User: A tyrosine sits in a loop between helices of my target, an NAD/GMP synthase domain-containing protein. How does my 66-residue minibinder meet that site?

Target: MSDTFKKYDGVVDRLSKKIGYSQSRVPGFIIGLSGTDSIVAFDALYSAMQNHWREERMLGIHYVDRVDKSNGSFDTIAIPWMREKYPKATFLVAEPLGGNHDQQRWADLHSRALHTFHADGGRSPLPPEETYWIAGAMNATEAALGKYTILANAVSIQPIRSLWKAEVLEISEKLGVPAKIIANSRIPDCLCGRDDLAAENIELIDDILRARYDPTQHDVVLLKKLLEYVRINQEDNGFRTRIPYRV

Starting binder: MDFFFFFKNMSPQDQLRGYRQALLQLKPMAEKAKDPQERRRLRIQIVRVGLKILDVREDDLRRRLH

This is the structural model for those sequences.
Amino acid sequence: MSDTFKKYDGVVDRLSKKIGYSQSRVPGFIIGLSGTDSIVAFDALYSAMQNHWREERMLGIHYVDRVDKSNGSFDTIAIPWMREKYPKATFLVAEPLGGNHDQQRWADLHSRALHTFHADGGRSPLPPEETYWIAGAMNATEAALGKYTILANAVSIQPIRSLWKAEVLEISEKLGVPAKIIANSRIPDCLCGRDDLAAENIELIDDILRARYDPTQHDVVLLKKLLEYVRINQEDNGFRTRIPYRV
Amino acid sequence: MDFFFFFKNMSPQDQLRGYRQALLQLKPMAEKAKDPQERRRLRIQIVRVGLKILDVREDDLRRRLH
């Protein structure tokens, strides 16, 4: 068994223990499904919930985004695959939301977690007495680069926060995530266009972030560009590791 | 601060050796750091030392092409 899968087992075990703090208070979990990271986060939580016979309390929601082409196959490929793999969980495909897609998606997740207004007219499949925690899908790479919005941290739990992006991709392949969905996750998420080279070299980016690279072993031009990419992101986004500020 | 300035007056080979020794010291410090902000600071310094090593490597490549 690879070190990545041993690490993943450890992640599931720690989630299981955290969830099992009180059997009478084990919550349901709601998670937005948009790509490979969110699928792996879902798998970790579903597996942890199975240890408590509570996996039916899992709710996954995909929000259709007509602008972001990377999600074009998620509702037709990933959701059916997930329904088959996680038969006790509930999966919804929500219609496109008005306004800013990311903001509206998070607003709807929080609304459903509180059993308040739903964009689909109250079609939440979970009983109103269920307590929902919101799960995020942030990985260690995003956290280290500071490449996340404040909204992405407005969650109850980050199941895969200790997993680097290369590890998430490796796990997703082992889980049998459809190849097209995994391929979409390797396309840059950022609108700025600077992420292309980093996405193509995600294993080396992770090694740089973990201080596990050898600066004498790689192509000088490539490694310099990747080190500058990491440096710039660490400098520009470092404030995100310190907020909210204490005064 | 004087770390990078001190190495500037050495030969390229001595600079590279100094920077590699700095990595050998910094990497274990980052691994052992318990404070997340100190660990982050050390990892940023490791990236900066790496960039200095690449400056030396680039100069060496230019000499060989000449």
């Amino acid at each position: 068994m690879s070190d990545t899968f041993k690490k993943y087992d450890g992640v599931v075990d720690r989630l299981s223990k955290k969830i099992g703090y009180s059997q009478s208070r084990v919550p349901g979990f709601i998670i937005g499904l948009s790509g490979t990271d969110s699928i792996v986060a879902f798998d970790a939580l579903y597996s942890a919930m199975q240890n408590h016979w509570r996996e039916e309390r899992m709710l996954g929601i995909h929000y259709v985004d007509r602008v972001d082409k990377s999600n074009g196959s998620f509702d037709t490929i990933a959701i059916p695959w997930m329904r088959e793999k996680y038969p006790k969980a509930t999966f919804l495909v929500a219609e496109p939301l008005g306004g800013n897609h990311d903001q509206q998606r998070w607003a709807d997740l929080h609304s459903r977690a509180l059993h308040t207004f739903h964009a689909d007219g109250g079609r939440s499949p979970l009983p109103p007495e269920e307590t929902y925690w919101i799960a995020g899908a942030m990985n260690a790479t995003e956290a280290a680069l500071g490449k996340y919005t404040i909204l992405a941290n407005a969650v109850s739990i980050q199941p895969i926060r200790s997993l680097w992006k290369a590890e998430v991709l490796e796990i997703s392949e082992k889980l049998g995530v459809p190849a097209k969905i995994i391929a979409n996750s390797r396309i840059p998420d950022c609108l700025c266009g600077r992420d292309d080279l980093a996405a193509e070299n995600i294993e080396l980016i992770d090694d740089i972030l973990r201080a596990r690279y050898d600066p004498t072993q790689h192509d000088v031009v490539l490694l310099k560009k990747l080190l500058e990419y990491v440096r710039i992101n660490q400098e520009d986004n470092g404030f995100r590791t310190r907020i909210p500020y204490r005064v | 601060m004087d770390f990078f300035f001190f190495f500037k007056n050495m030969s390229p080979q001595d600079q590279l050796r100094g920077y590699r020794q700095a990595l050998l010291q910094l990497k274990p410090m980052a691994e052992k750091a318990k404070d997340p902000q100190e660990r982050r600071r050390l990892r940023i310094q490791i990236v900066r030392v790496g960039l200095k090593i690449l400056d030396v490597r680039e100069d060496d490549l230019r000499r060989r092409l000449h």

Reply: Binder helix 3 lies along the target helix bearing K224, L227 and R231, and joins binder helix 2 against the loop around that tyrosine, Y213. All structures and binding effects here are computed, not measured.

User: What does R43W+L51Y do? Binder R43 grazes target L209 and R210, while L51 rests on L227, E228 and R231.

Reply: The pair is predicted to be strongly deleterious, and no reliable binding pose emerges. Two bulky rings may crowd the interface, though neither can be blamed alone.

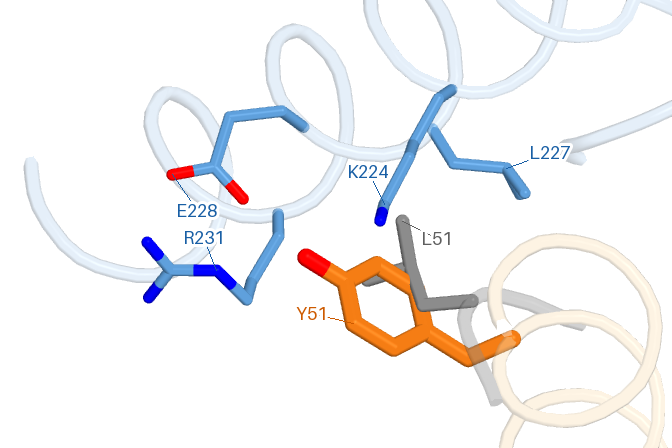
L51Y near target K224, L227, E228 and R231, with the old side chain gray, the new one orange and the target's residues blue. Each close-up shows one of several predicted models, with close polar atoms joined by dashes; the text follows the consensus of the predictions, so the two can differ.

User: And I46A? Binder I46 contacts target A211 and Y213, and its backbone hydrogen-bonds to Y213.

Reply: It outperforms the start in silico and becomes the current lead. Alanine keeps the hydrogen bond, while binder L23 gains contact with Y213 and K27 with R212, although K27 and R57 each lose a hydrogen bond. A smaller side chain probably lets the target loop settle against helix 2.

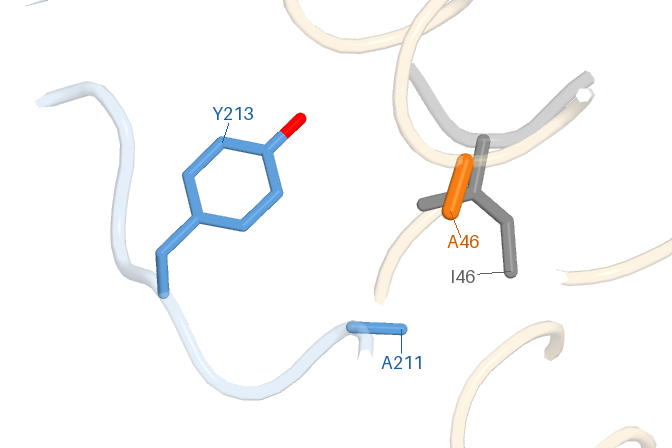
I46A beside target A211 and Y213.

User: What about A46L, where the alanine has that backbone bond to Y213?

Reply: Predicted affinity is far lower. The bond survives, but the new contacts of binder L23 and K27 vanish, again suggesting that bulk here holds the loop away.

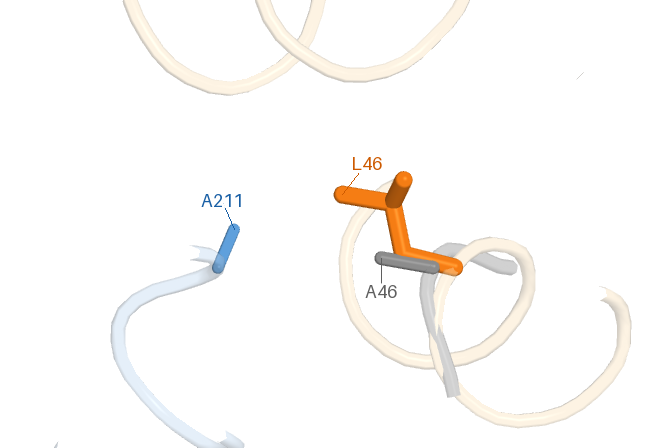
A46L beside target A211.

User: Binder E31 forms a salt bridge with target R212. How does E31R fare?

Reply: It is predicted to be neutral, so the current lead stays. Arginine finds no lasting partner, which suggests the bridge contributes little.

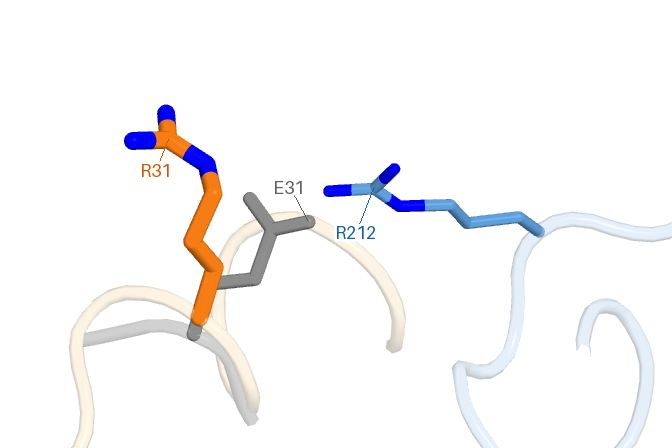
E31R near target R212.

User: Next is R43K+V47D. Binder R43 brushes target W164, L209, R210 and Q234, and V47 sits against L227 and R231.

Reply: This is expected to be a much weaker binder, with no dependable placement on the target. Burying aspartate against L227 is a plausible cause, since a charge must shed water to go there, but this step does not separate the replacements.

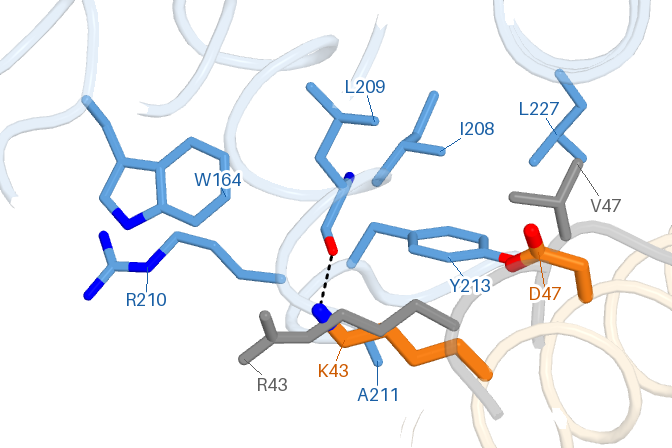
R43K+V47D among target W164, L209, R210, Y213 and L227.

User: How about L54E? The binder's leucine lies against target L223, K224 and L227.

Reply: It underperforms badly in silico, and the complex cannot be modelled with confidence. Despite the nearby lysine, this patch is largely hydrocarbon and probably cannot accommodate a carboxylate.

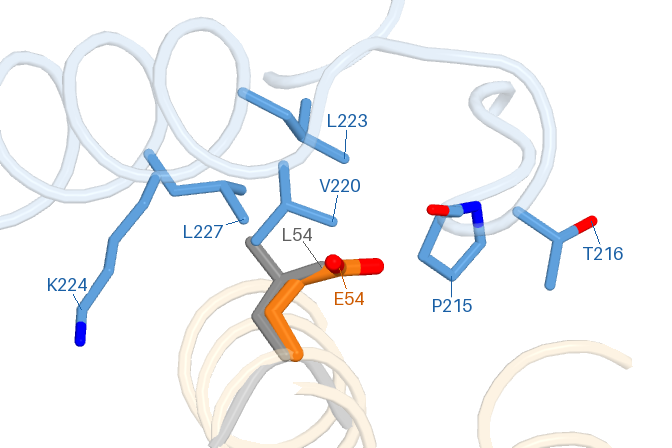
L54E laid onto the earlier design's pose, among target P215, V220, L223, K224 and L227.

User: Binder R40 hydrogen-bonds to the backbone of target A144 and Q234 and touches T241. What happens with R40L?

Reply: The replacement is predicted to be deleterious. Leucine contacts Q234 and G238, but its side chain cannot donate hydrogen bonds, which likely explains the loss. The bond from binder A46 to Y213 also disappears.

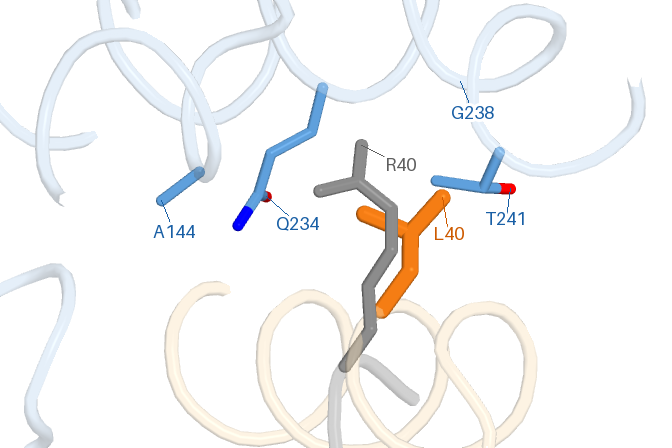
R40L near target A144, Q234, G238 and T241.

User: And K27F+A46I? Binder K27 leans on target A211 and R212, close to the latter's like charge, and A46 bonds to Y213.

Reply: Predicted affinity falls sharply. F27 keeps only A211, and I46 touches A211 and Y213, while binder L23 loses Y213 and E31 loses its salt bridge. Renewed bulk at 46 fits the earlier pattern, but phenylalanine may share the responsibility.

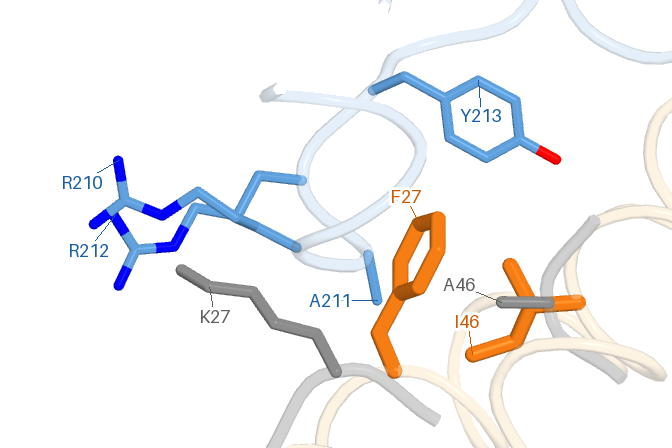
K27F+A46I beside target R210, A211, R212 and Y213.

User: What of E31Q+R48F? Binder E31 and R48 form salt bridges with target R212 and E235, respectively.

Reply: In silico it performs about the same, and the current lead remains. Q31 has no steady partner, and F48 lies against R231. Both bridges seem dispensable, perhaps because water competes for them, though the ring's contact could mask a loss.

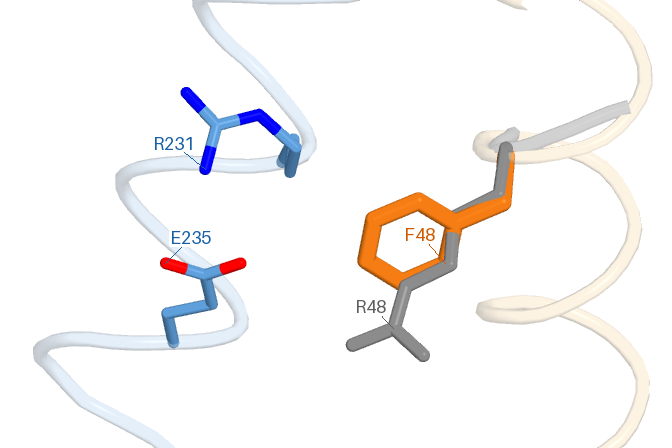
R48F near target R231 and E235.

User: How does V47M do, given the valine's contact with target L227 and R231?

Reply: A far weaker binder is expected, and no trustworthy pose is found. Methionine is nonpolar too, so this position seems to be selective for size and shape.

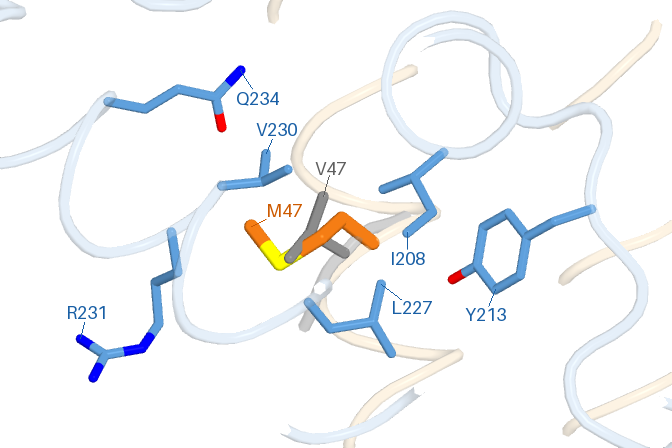
V47M among target I208, Y213, L227, V230 and R231.

User: Consider R43I+L51R. Binder R43 skims the target around L209, and L51 covers L227, E228 and R231.

Reply: Together they are predicted to be highly deleterious. I43 contacts L209, while R51 lies against the similarly charged K224. Binder V47 loses R231 and L54 loses L227, so repulsion and loosened packing may both contribute.

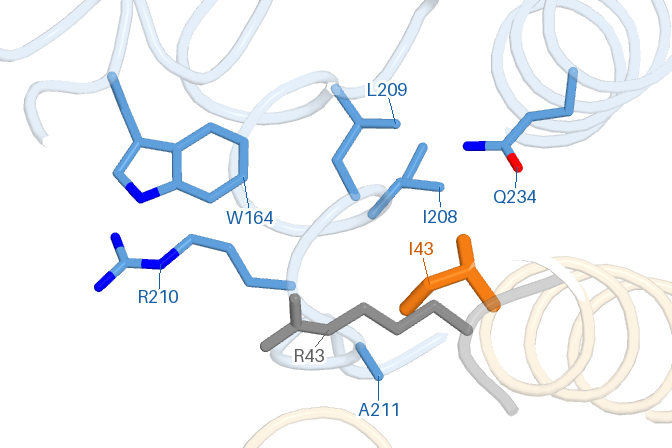
R43I among target W164, L209, R210 and Q234.

User: And R43T+L51D, replacing the same residues with the same contacts?

Reply: This also underperforms by a wide margin in silico. T43 touches L209 and hydrogen-bonds to its backbone, but D51 hardly reaches L227, and binder V47 and L54 lose the same contacts again. Removing leucine 51 plausibly unsettles its neighbors, although position 43 changes in every such variant.

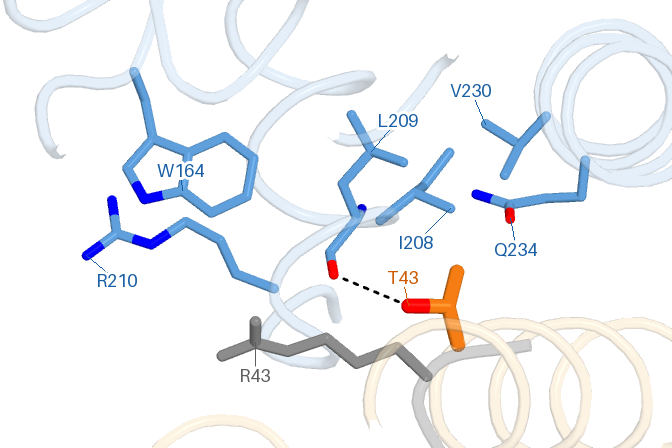
R43T among target W164, L209, R210 and Q234.

User: Binder I44 rests on target Q234. What does I44F do?

Reply: Predicted affinity is essentially unchanged, so it is not kept. The ring also lies on Q234 and apparently has room, although binder R40 loses its bond to Q234 and L54 its contact with L227.

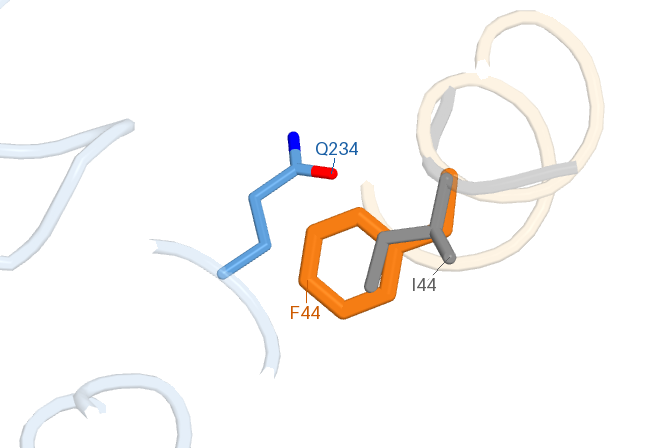
I44F beside target Q234.

User: What about L23M, where the binder's leucine meets target Y213 and P215?

Reply: The predicted effect is neutral, and leucine stays. Methionine touches the same rings, so either nonpolar side chain seems to serve.

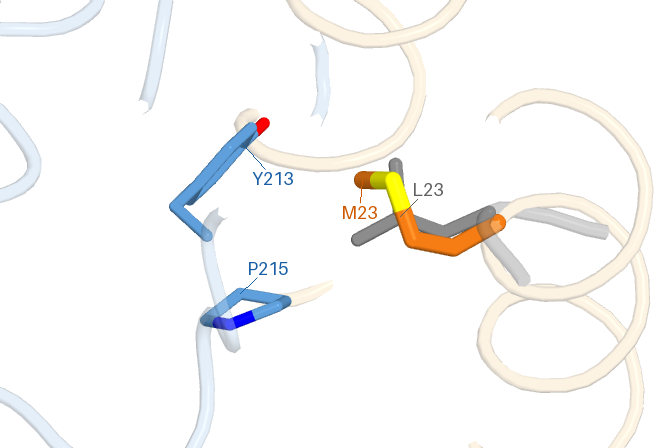
L23M beside target Y213 and P215.

User: Binder G50 makes a backbone hydrogen bond to target Y213. How does G50I fare?

Reply: It is expected to bind much more weakly, with no credible pose. Glycine probably lets the helix approach the tyrosine closely, leaving no space for a branched side chain.

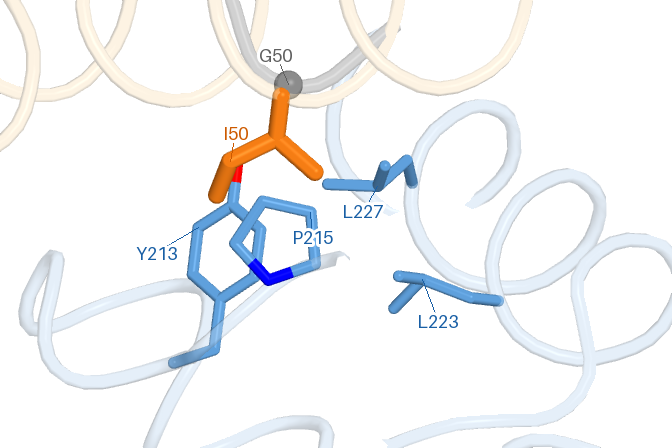
G50I laid onto the earlier design's pose, near target Y213, P215, L223 and L227.

User: And R20Q? The binder's arginine lies against target T216.

Reply: It is predicted to be beneficial and joins I46A in the current lead. Glutamine only just reaches T216, so the contacts do not explain the gain.

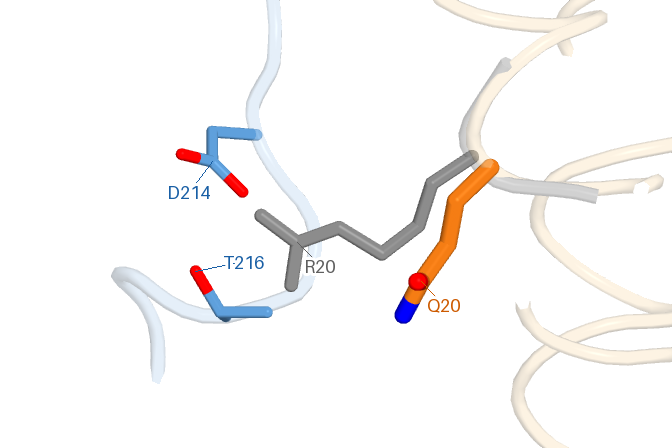
R20Q near target D214 and T216.

User: How about K27R, with the binder's lysine against target A211 and the positive R212?

Reply: It neither outperforms nor underperforms in silico, and is not carried forward. Arginine keeps those contacts and adds a hydrogen bond to the A211 backbone, evidently with little net benefit.

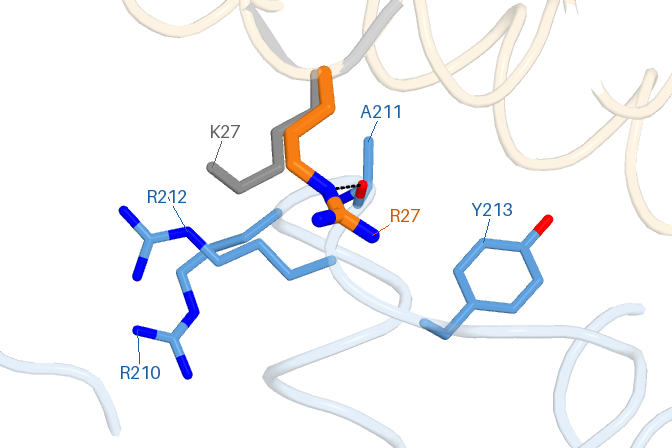
K27R beside target R210, A211, R212 and Y213.

User: What does L54M+D60L do? In the current lead, binder L54 touches target L223 and K224, and D60 has no steady target contact.

Reply: It is expected to be a stronger binder and becomes the current lead. M54 extends its contacts to P215, V220 and L227. Binder V47 gains V230 and R57 regains its bond to H218, though A46 loses its bond to Y213. Flexible methionine may fill this hydrophobic patch better. L60 stays clear of the target but could stabilize the helix, so neither replacement earns sole credit.

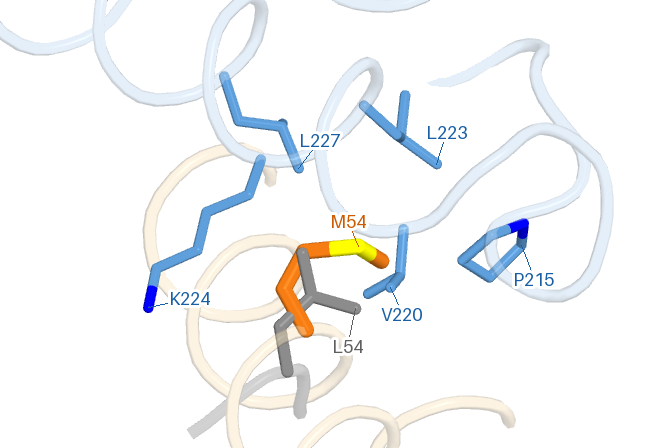
L54M among target P215, V220, L223, K224 and L227.

User: Which design is best overall, and what does this target want?

Reply: The best carries R20Q+I46A+L54M+D60L. Its predicted affinity is far higher than the start's, and its interface is modelled with confidence.

Final binder: MDFFFFFKNMSPQDQLRGYQQALLQLKPMAEKAKDPQERRRLRIQAVRVGLKIMDVREDLLRRRLH

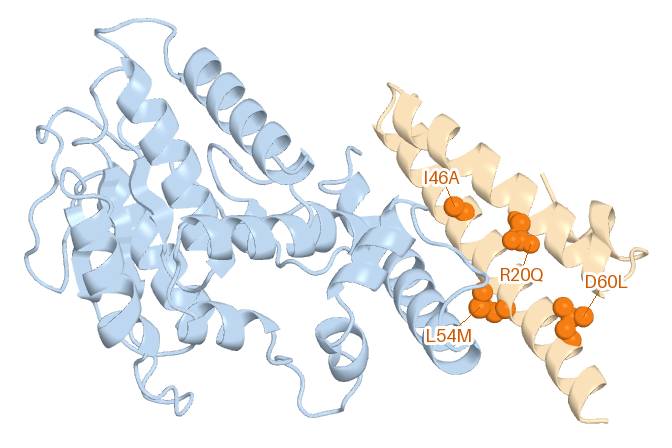
The whole final complex, with the target pale blue, the binder pale orange and the side chains that differ from the start as orange spheres.

The predictions favor a nonpolar stripe on binder helix 3, facing target L227 and its neighbors: valine at 47, leucine at 51, and methionine or leucine at 54. Next to target Y213, they favor small residues, alanine at 46 and glycine at 50, with leucine or methionine at 23 covering Y213 and P215.

Around this core, they favor arginine at binder 40 for hydrogen bonding to the target backbone, glutamine over arginine at 20, and lysine or arginine at 27. Binder R57 bonds to the loop backbone, and D55 and E58 pair with target K224, but these are never varied. Positions 31, 44 and 48 appear tolerant, while 43 and 60 are never changed alone.

What the predictions disfavor is bulk at 46 or 50, a longer side chain at 47, and charge within the nonpolar stripe, most clearly at 54.